# Mutating a helical minibinder against a Spirurina polysaccharide biosynthesis domain-containing protein

An isoleucine on one of the target's helices is the most distinctive residue of this site, with binder side chains crowding around it. The target is a polysaccharide biosynthesis domain-containing protein from Spirurina, or possibly one domain of it, and the binder is a 71-residue minibinder.

Target sequence: MTKPGKSSFVAVESVSYEVAEYNNDPSFEIAWAVKAAERANIHMSLLLICNTKELTIHKKFSVIYDKFREIFPEMNVEKVTEIELKGENNQQWFIFCEYFKEVEDYNIATIMRIRVDGAYIESNTIIVPKIIFLAVKVARNKEGLNENCKKSFKMDYERIRREGEYLLEVAKYCCTVLFIVRA

Starting binder: IEELLEELREIIEKLKTASGPERPVYKKEAEKIIQKIYKAIENEDFSEEEEEEFEQELLSLFDEYLDVENQ

Computed backbone of the complex, before any changes:
Amino acid sequence: MTKPGKSSFVAVESVSYEVAEYNNDPSFEIAWAVKAAERANIHMSLLLICNTKELTIHKKFSVIYDKFREIFPEMNVEKVTEIELKGENNQQWFIFCEYFKEVEDYNIATIMRIRVDGAYIESNTIIVPKIIFLAVKVARNKEGLNENCKKSFKMDYERIRREGEYLLEVAKYCCTVLFIVRA
Amino acid sequence: IEELLEELREIIEKLKTASGPERPVYKKEAEKIIQKIYKAIENEDFSEEEEEEFEQELLSLFDEYLDVENQ
């Protein structure tokens, strides 16, 4: 394994995730990165356009949120790094993910923002299983963090958006990190 | 979901020419439609091809909406 990259790099050894149809084929890496960038772009747009407290009303998010806070009653979700995803929380995250293993693609590799107050940029991204992404997303929405930080990450997004195809480059970076860790 | 995407497109067109008092109404309608679309995409078992098609159209509409809102 080559030297780890920036602080946004996460080798989540205790939390398994799956890259659909992954292997060493560069075409799969590119396909994953393109799709990840599209989903990150959609998510950022929803956060900018909608009242974020209303994005998580559906019953499935309530179940995910209630279970998340049952297992992690005090975890701060304003910033979620390797500290929150590894080490002392390994067993708790395993239990959480196993509870939702029947959710389709629950463990597929997903790009998440590290800090709620920033945009999807290389220094503010981490790869997590889909179910962990959903838990943090719903907590950030229900607890008002996304709405309270919208002005901050909107400014970040507007500046970076004018600088070109930044989300695809972020996703390509994350893809490189993901496949280096697995190789 | 096609109907929802068309409704969103129509609201965006109305927003382009909306007066000051009309903008909040159309913005709120757009937000409701967007939430419905998002829930449909996330909650239903679409094929990868169907999801990609909807996401591409949605991204285009989002870009257009954000440009109009920033006027």
């Amino acid at each position: 394994m080559t030297k780890p990259g920036k602080s946004s790099f996460v080798a989540v050894e205790s939390v398994s995730y799956e890259v659909a149809e992954y292997n060493n084929d560069p075409s799969f890496e590119i396909a994953w990165a393109v799709k990840a960038a599209e989903r990150a772009n959609i998510h950022m747009s929803l956060l900018l356009i909608c009242n974020t407290k209303e994005l998580t009303i559906h019953k499935k998010f309530s179940v995910i949120y209630d279970k998340f806070r049952e297992i992690f009653p005090e975890m701060n979700v304003e910033k979620v790094t390797e500290i929150e995803l590894k080490g002392e929380n390994n067993q708790q995250w395993f239990i959480f993910c196993e509870y939702f293993k029947e959710v389709e693609d629950y463990n597929i590799a997903t790009i998440m923002r590290i800090r709620v107050d920033g945009a999807y940029i290389e220094s503010n991204t981490i790869i997590v299983p889909k179910i962990i992404f959903l838990a943090v997303k719903v907590a950030r929405n229900k607890e008002g963090l996304n709405e309270n930080c919208k002005k901050s990450f909107k400014m970040d997004y507007e500046r970076i958006r004018r600088e070109g195809e930044y989300l695809l480059e972020v996703a390509k970076y994350c893809c490189t990190v993901l496949f280096i860790v697995r190789a | 979901i096609e109907e929802l995407l068309e409704e969103l497109r129509e609201i965006i067109e109305k927003l382009k020419t909306a007066s000051g008092p009309e903008r909040p109404v159309y913005k709120k309608e757009a937000e409701k439609i967007i939430q419905k679309i998002y829930k449909a995409i996330e909650n239903e078992d679409f094929s990868e091809e169907e999801e990609e098609e909807f996401e591409q159209e949605l991204l285009s509409l989002f870009d257009e909406y954000l440009d109009v809102e920033n006027q």

Nothing here is measured in a lab: the structures are computed, and each effect is judged from the predicted interface.

That isoleucine is Ile49, which forms a largely nonpolar strip with the target's Ile42, Leu46 and Leu48. Charged target residues flank it, with Lys35, Glu38 and Arg39 at one end and Lys154, Glu158 and Arg161 toward the other. The binder meets this surface with its second and third helices. Each trial mutates the working design, the best so far, and is compared with it.

## Trial 1: F62M

The binder's Phe62, on helix 3, rests against the target's Ser45, Leu46 and Ile49. With methionine in its place, the design ranks higher, and F62M is carried forward.

Met62 keeps those partners and also reaches the target's Ile42, as does the binder's Tyr38. A flexible nonpolar chain probably follows this surface better than a rigid ring, enough to outweigh lost hydrogen bonds to the target's Lys137 and Lys60.

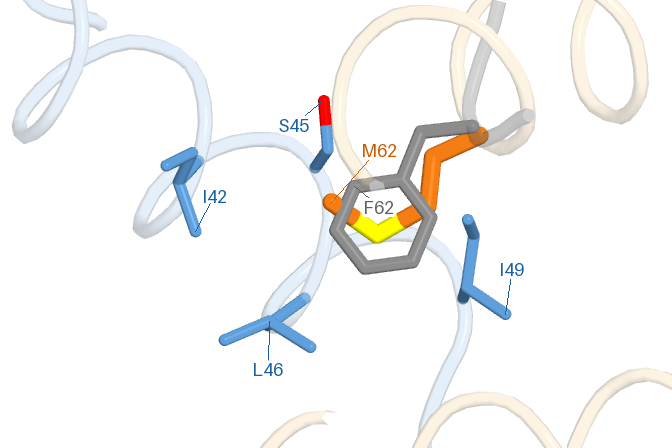
F62M, with the old side chain in gray, the new one in orange and the target's Ile42, Ser45, Leu46 and Ile49 in blue. The close-ups each come from a single predicted structure, whose polar contacts are dashed; the discussion ignores those that don't recur across predictions.

## Trial 2: L66Y

One turn along, the binder's Leu66 touches the target's Leu48 and Ile49. Predicted affinity increases with tyrosine here, so L66Y joins the working design.

Tyr66 gives up Ile49 but holds Leu48, extends to the target's Lys154, Tyr157, Glu158 and Arg161, and hydrogen bonds to Glu158. The binder's Asn70 also gains a hydrogen bond to Lys154. Tyrosine seems suited to this mixed patch because its ring can lie against the carbon stems of charged residues while its hydroxyl offers a polar partner.

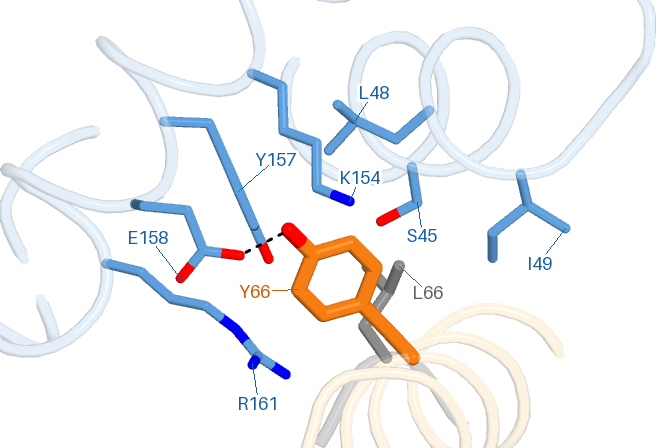
L66Y among target residues including Leu48, Lys154, Tyr157, Glu158 and Arg161.

## Trial 3: E52D and Y65W

On helix 3, Glu52 sits near the like-charged Glu38 of the target, and Tyr65 leans on the target's Ile49. Shortening the first and enlarging the second is expected to reduce affinity, and neither mutation is kept.

Asp52 forms a salt bridge with the target's Lys35 while staying near Glu38. Trp65 still touches only Ile49, so its bulk finds no new partner. These contacts do not explain the drop, and this trial cannot separate the two mutations.

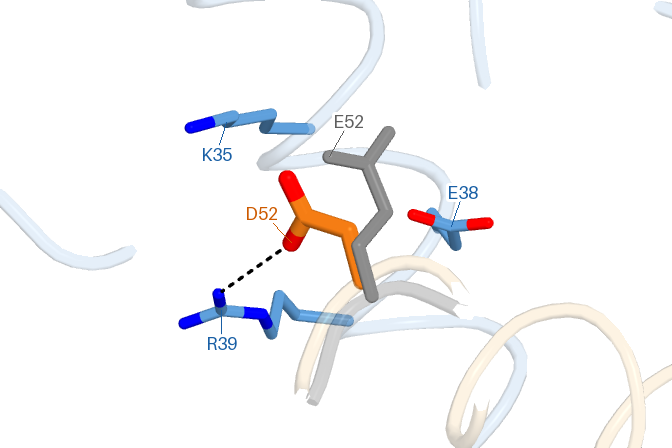
E52D beside the target's Lys35, Glu38 and Arg39.

## Trial 4: E49Q and E51K

Neither Glu49 nor Glu51, early in the binder's helix 3, has a steady target contact in the working design. Neutralizing one and reversing the charge of the other is predicted to be tolerated, without benefit, and both glutamates stay.

Gln49 and Lys51 find no steady partners either, which probably explains why so large a change in charge matters so little.

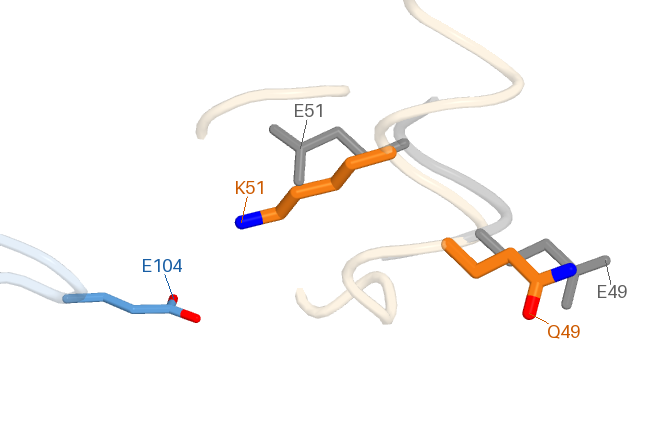
E51K and E49Q, shown with the target's Glu104.

## Trial 5: E31Y and L59F

The binder's Glu31, on helix 2, grazes the target's Ile49 and Cys50, while Leu59 on helix 3 sits against the target's Asn41 and Ile42. With aromatic rings at both positions, predicted affinity is far lower, and the pair is dropped.

Tyr31 contacts the target's Cys50 and Asn51 and hydrogen bonds to Glu54 and the Asn51 backbone. Phe59 keeps the leucine's partners. Either ring might hinder the seating of the helices, but the contacts show no clear cause. New hydrogen bonds evidently do not guarantee a better prediction.

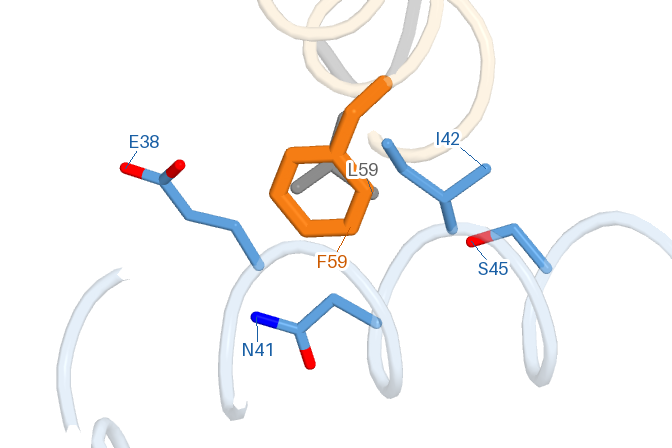
L59F next to the target's Glu38, Asn41, Ile42 and Ser45.

## Trial 6: E42Q and M62I

The binder's Glu42, on helix 2, makes a backbone hydrogen bond with the target's Lys60, and Met62 spans the target's Ile42, Ser45, Leu46 and Ile49. The double mutant ranks far lower and is set aside.

Gln42 only brushes Lys60 and Phe61. Ile62 retains Ser45 alone, and the binder's Tyr66 slips off Leu48 and Lys154. Isoleucine branches close to the backbone and may lack the reach needed here, although the accompanying mutation leaves that open.

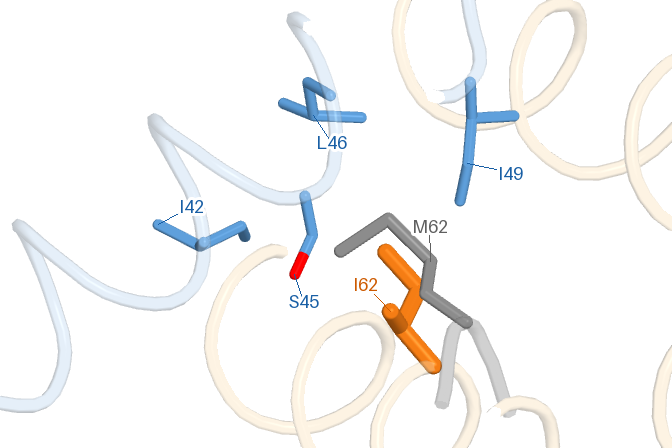
M62I facing the target's Ile42, Ser45, Leu46 and Ile49.

## Trial 7: L58T

Leu58 lies in the binder's helix 3 and has no steady contact with the target. Threonine here is predicted to be severely damaging, so the leucine remains.

Thr58 makes no steady contact either, leaving the interface no explanation to offer. One possibility is that the leucine supports the binder's own fold, since threonine is smaller, more polar and less comfortable in a helix.

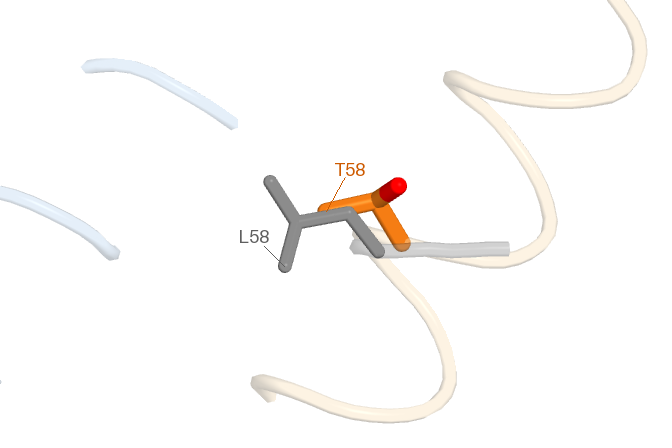
L58T, with no target residue close enough to be drawn.

## Trial 8: Q56R

The binder's Gln56, on helix 3, hydrogen bonds to the target's Glu38. Substituting arginine leaves predicted affinity about the same, and the working design is unchanged.

Despite its complementary charge, Arg56 settles on no target residue. The lost hydrogen bond seems to be worth little, perhaps because water competes well for such partners.

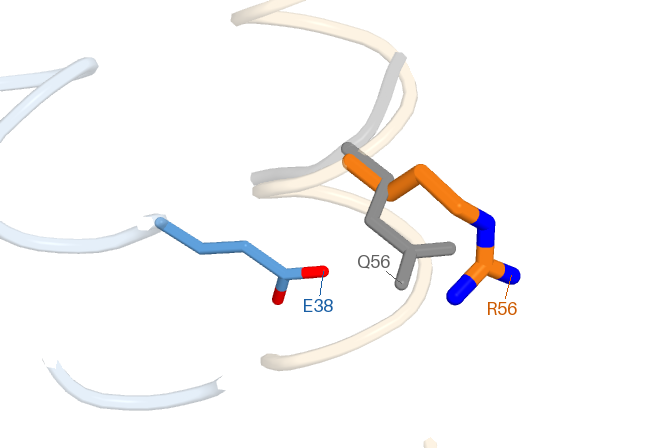
Q56R near the target's Glu38.

## Trial 9: E42Q

This trial changes only the binder's Glu42, the residue with the backbone hydrogen bond to the target's Lys60. The glutamine variant ranks level with the working design and is not adopted.

Gln42 has no steady target contact, so that bond appears dispensable. The result also points to M62I as the main cause of the large loss in trial 6.

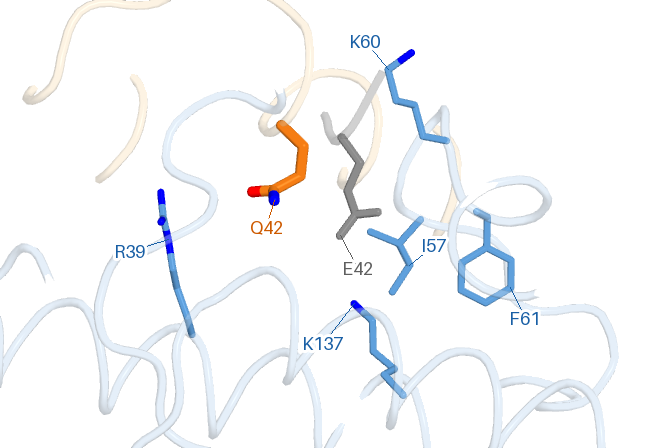
E42Q with the target's Arg39, Ile57, Lys60, Phe61 and Lys137.

## Trial 10: M62L

Leucine now replaces the binder's Met62, which covers the target's Ile42, Ser45, Leu46 and Ile49. Predicted affinity is essentially unchanged, and methionine stays.

Leu62 misses Leu46 but holds the others. Leucine branches farther from the backbone than isoleucine and, like methionine, reaches both Ile42 and Ile49. Bridging those two may be what matters most at this position.

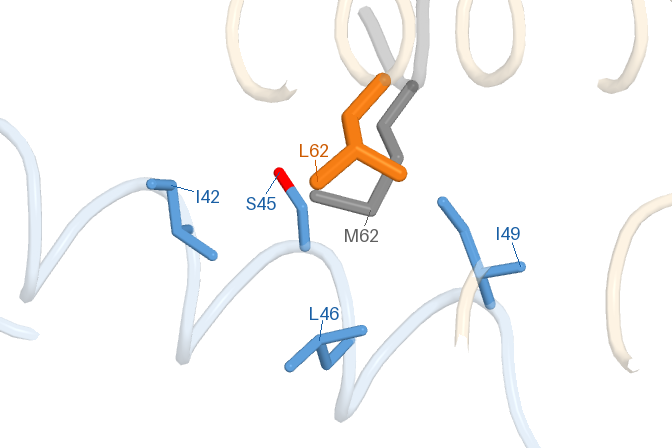
M62L against the target's Ile42, Ser45, Leu46 and Ile49.

## Trial 11: K39V

The binder's Lys39, on helix 2, makes only glancing contact with the target's Glu54 and Ile57. Valine is predicted to be tolerated but brings no gain, so it is not carried forward.

Val39 has no steady partner. The binder's Gln35 leaves the target's Cys50 and hydrogen bonds to the Glu54 backbone. The lysine probably contributes little in this design.

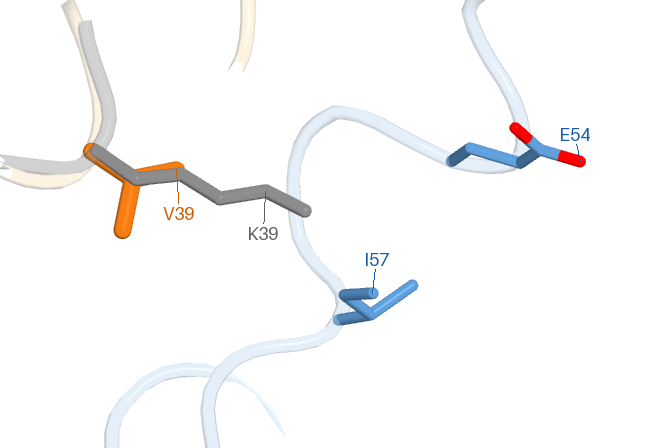
K39V alongside the target's Glu54 and Ile57.

## Trial 12: M62S

Serine is tried in place of the binder's Met62, which lies across the target's Ile42, Ser45, Leu46 and Ile49. Predicted affinity decreases, and the mutation is discarded.

Ser62 just skims Ser45 and Ile49, presumably leaving the nonpolar strip poorly covered. The penalty is milder than in the isoleucine design, so reach alone is unlikely to be the whole story.

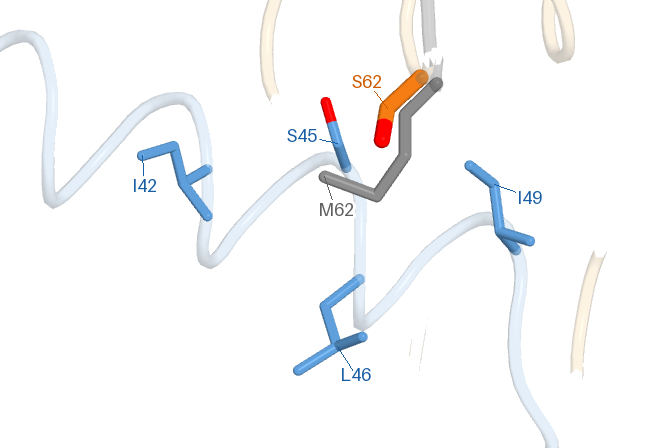
M62S opposite the target's Ile42, Ser45, Leu46 and Ile49.

## Trial 13: E31D

The binder's Glu31, lightly touching the target's Ile49 and Cys50, is shortened by one carbon. This design ranks lower, and glutamate is retained.

Asp31 contacts Cys50, with its charge close to the target's Glu54. The binder's Ile34 also loses Ile49, and Gln35 loses Cys50. Repulsion and looser packing along helix 2 are plausible causes.

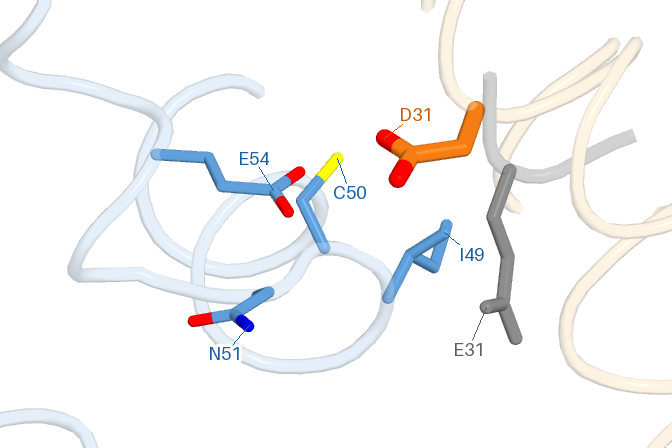
E31D near the target's Ile49, Cys50, Asn51 and Glu54.

## Trial 14: Y38K

The binder's Tyr38, on helix 2, lies against the target's Ile42 and Leu46 and hydrogen bonds to Lys137. Lysine here is expected to reduce affinity sharply, so the tyrosine stays.

The mutant has no reliably predicted binding mode, and its contacts cannot be interpreted. Most likely, removing the ring uncovers nonpolar surface while placing a positive charge near Lys137.

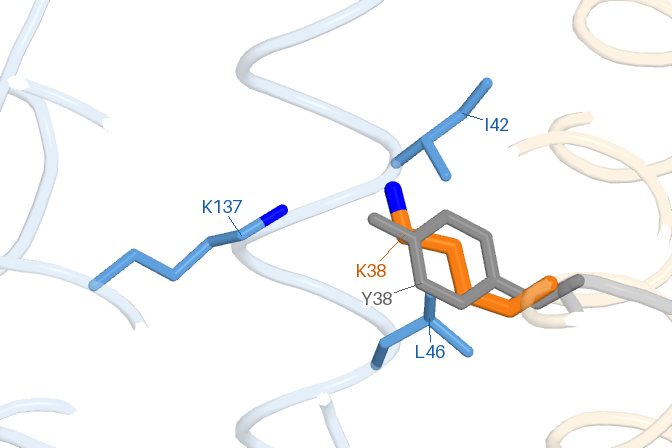
Y38K with the target's Ile42, Leu46 and Lys137.

## Trial 15: Q35M and E52D

The binder's Gln35, on helix 2, touches the target's Cys50, and Glu52 remains near the target's Glu38. Together the mutations are predicted to be advantageous, and both enter the working design.

Met35 contacts the target's Cys50, Glu54 and Leu55, and Asp52 again pairs with Lys35 while remaining near Glu38. The binder's Glu31 settles onto Ile49, and its Lys39 hydrogen bonds to the Glu54 backbone. Wider nonpolar packing and the salt bridge could each help, and neither is tested alone. The result does make Y65W the likelier source of the loss in trial 3.

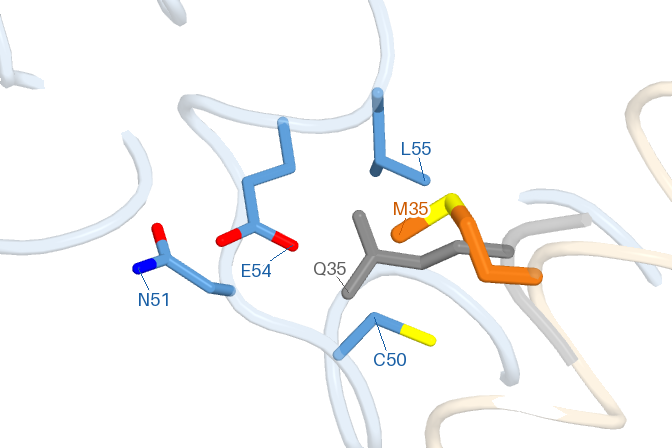
Q35M beside the target's Cys50, Asn51, Glu54 and Leu55.

## Trial 16: Q56R and N70Q

The binder's Gln56 touches and hydrogen bonds to the target's Glu38, while Asn70, in the tail after helix 3, hydrogen bonds to the target's Lys154. Predicted affinity is lower with both mutated, and neither change is kept.

Arg56 now forms a salt bridge with Glu38, but Gln70 only grazes Lys154 and Glu158, and the binder's Lys39 loses its bond to the Glu54 backbone. Since Q56R alone was neutral, suspicion falls on the longer amide at position 70, though that comparison involves an earlier working design.

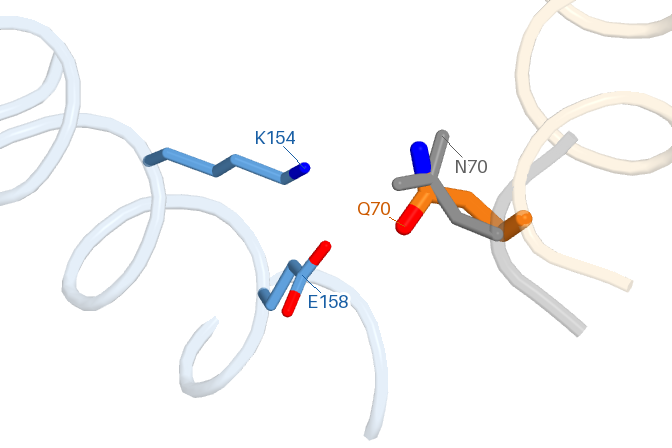
N70Q near the target's Lys154 and Glu158.

## Trial 17: M62Y and Y66K

The binder's Met62 covers the nonpolar strip, and Tyr66 contacts the target's Leu48, Lys154, Tyr157 and Glu158. Changing them to tyrosine and lysine is predicted to be highly damaging, and the working design stands.

The binder shifts on the target. Tyr62 touches only Ser45 and Ile49, Lys66 has no steady partner, and the binder's Tyr38 and Asn70 lose Ile42 and Lys154, respectively. A rigid ring may fit poorly at 62, and lysine may be repelled by the target's Lys154 and Arg161, but their shares cannot be separated.

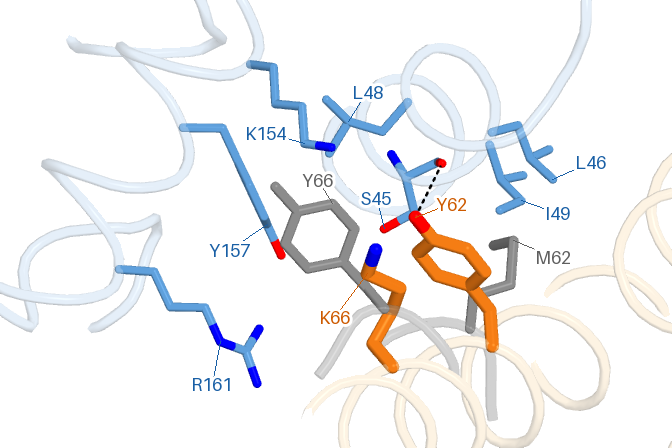
M62Y and Y66K with target residues including Ser45, Leu48, Ile49, Lys154, Tyr157 and Arg161.

## The design with Q35M, E52D, F62M and L66Y

The best design overall comes from trial 15. It ranks far higher than the starting binder, and its interface is predicted with confidence.

Final binder: IEELLEELREIIEKLKTASGPERPVYKKEAEKIIMKIYKAIENEDFSEEEEDEFEQELLSLMDEYYDVENQ

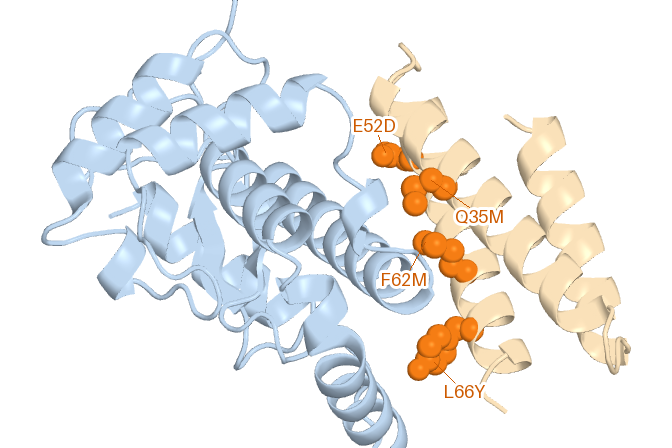
The final complex, with the target in pale blue, the binder in pale orange and the side chains that differ from the start as orange spheres.

## What this target wants from a binder

The predictions favor close coverage of the target's Ile42, Leu46 and Ile49. Binder position 62 does best with methionine or leucine, and position 38 with its tyrosine, while Ile34, Leu59 and Tyr65 complete the packing. Tyrosine at 66 extends the interface to the target's Lys154, Tyr157 and Glu158, with Asn70 alongside. Methionine at 35, reaching the target's Cys50 and Leu55, is favored together with aspartate at 52.

Acidic binder residues complement the target's Lys35, Arg39 and Arg161, although individual polar contacts often seem expendable, and binder positions 39, 42, 49, 51 and 56 each accept the substitution tried.

The predictions argue against serine or isoleucine at 62, lysine at 38, aspartate at 31 and threonine at 58, even though that last position makes no steady target contact. Larger rings at 31, 59, 62 and 65, lysine at 66 and glutamine at 70 also look unfavorable, but each is seen only alongside another mutation.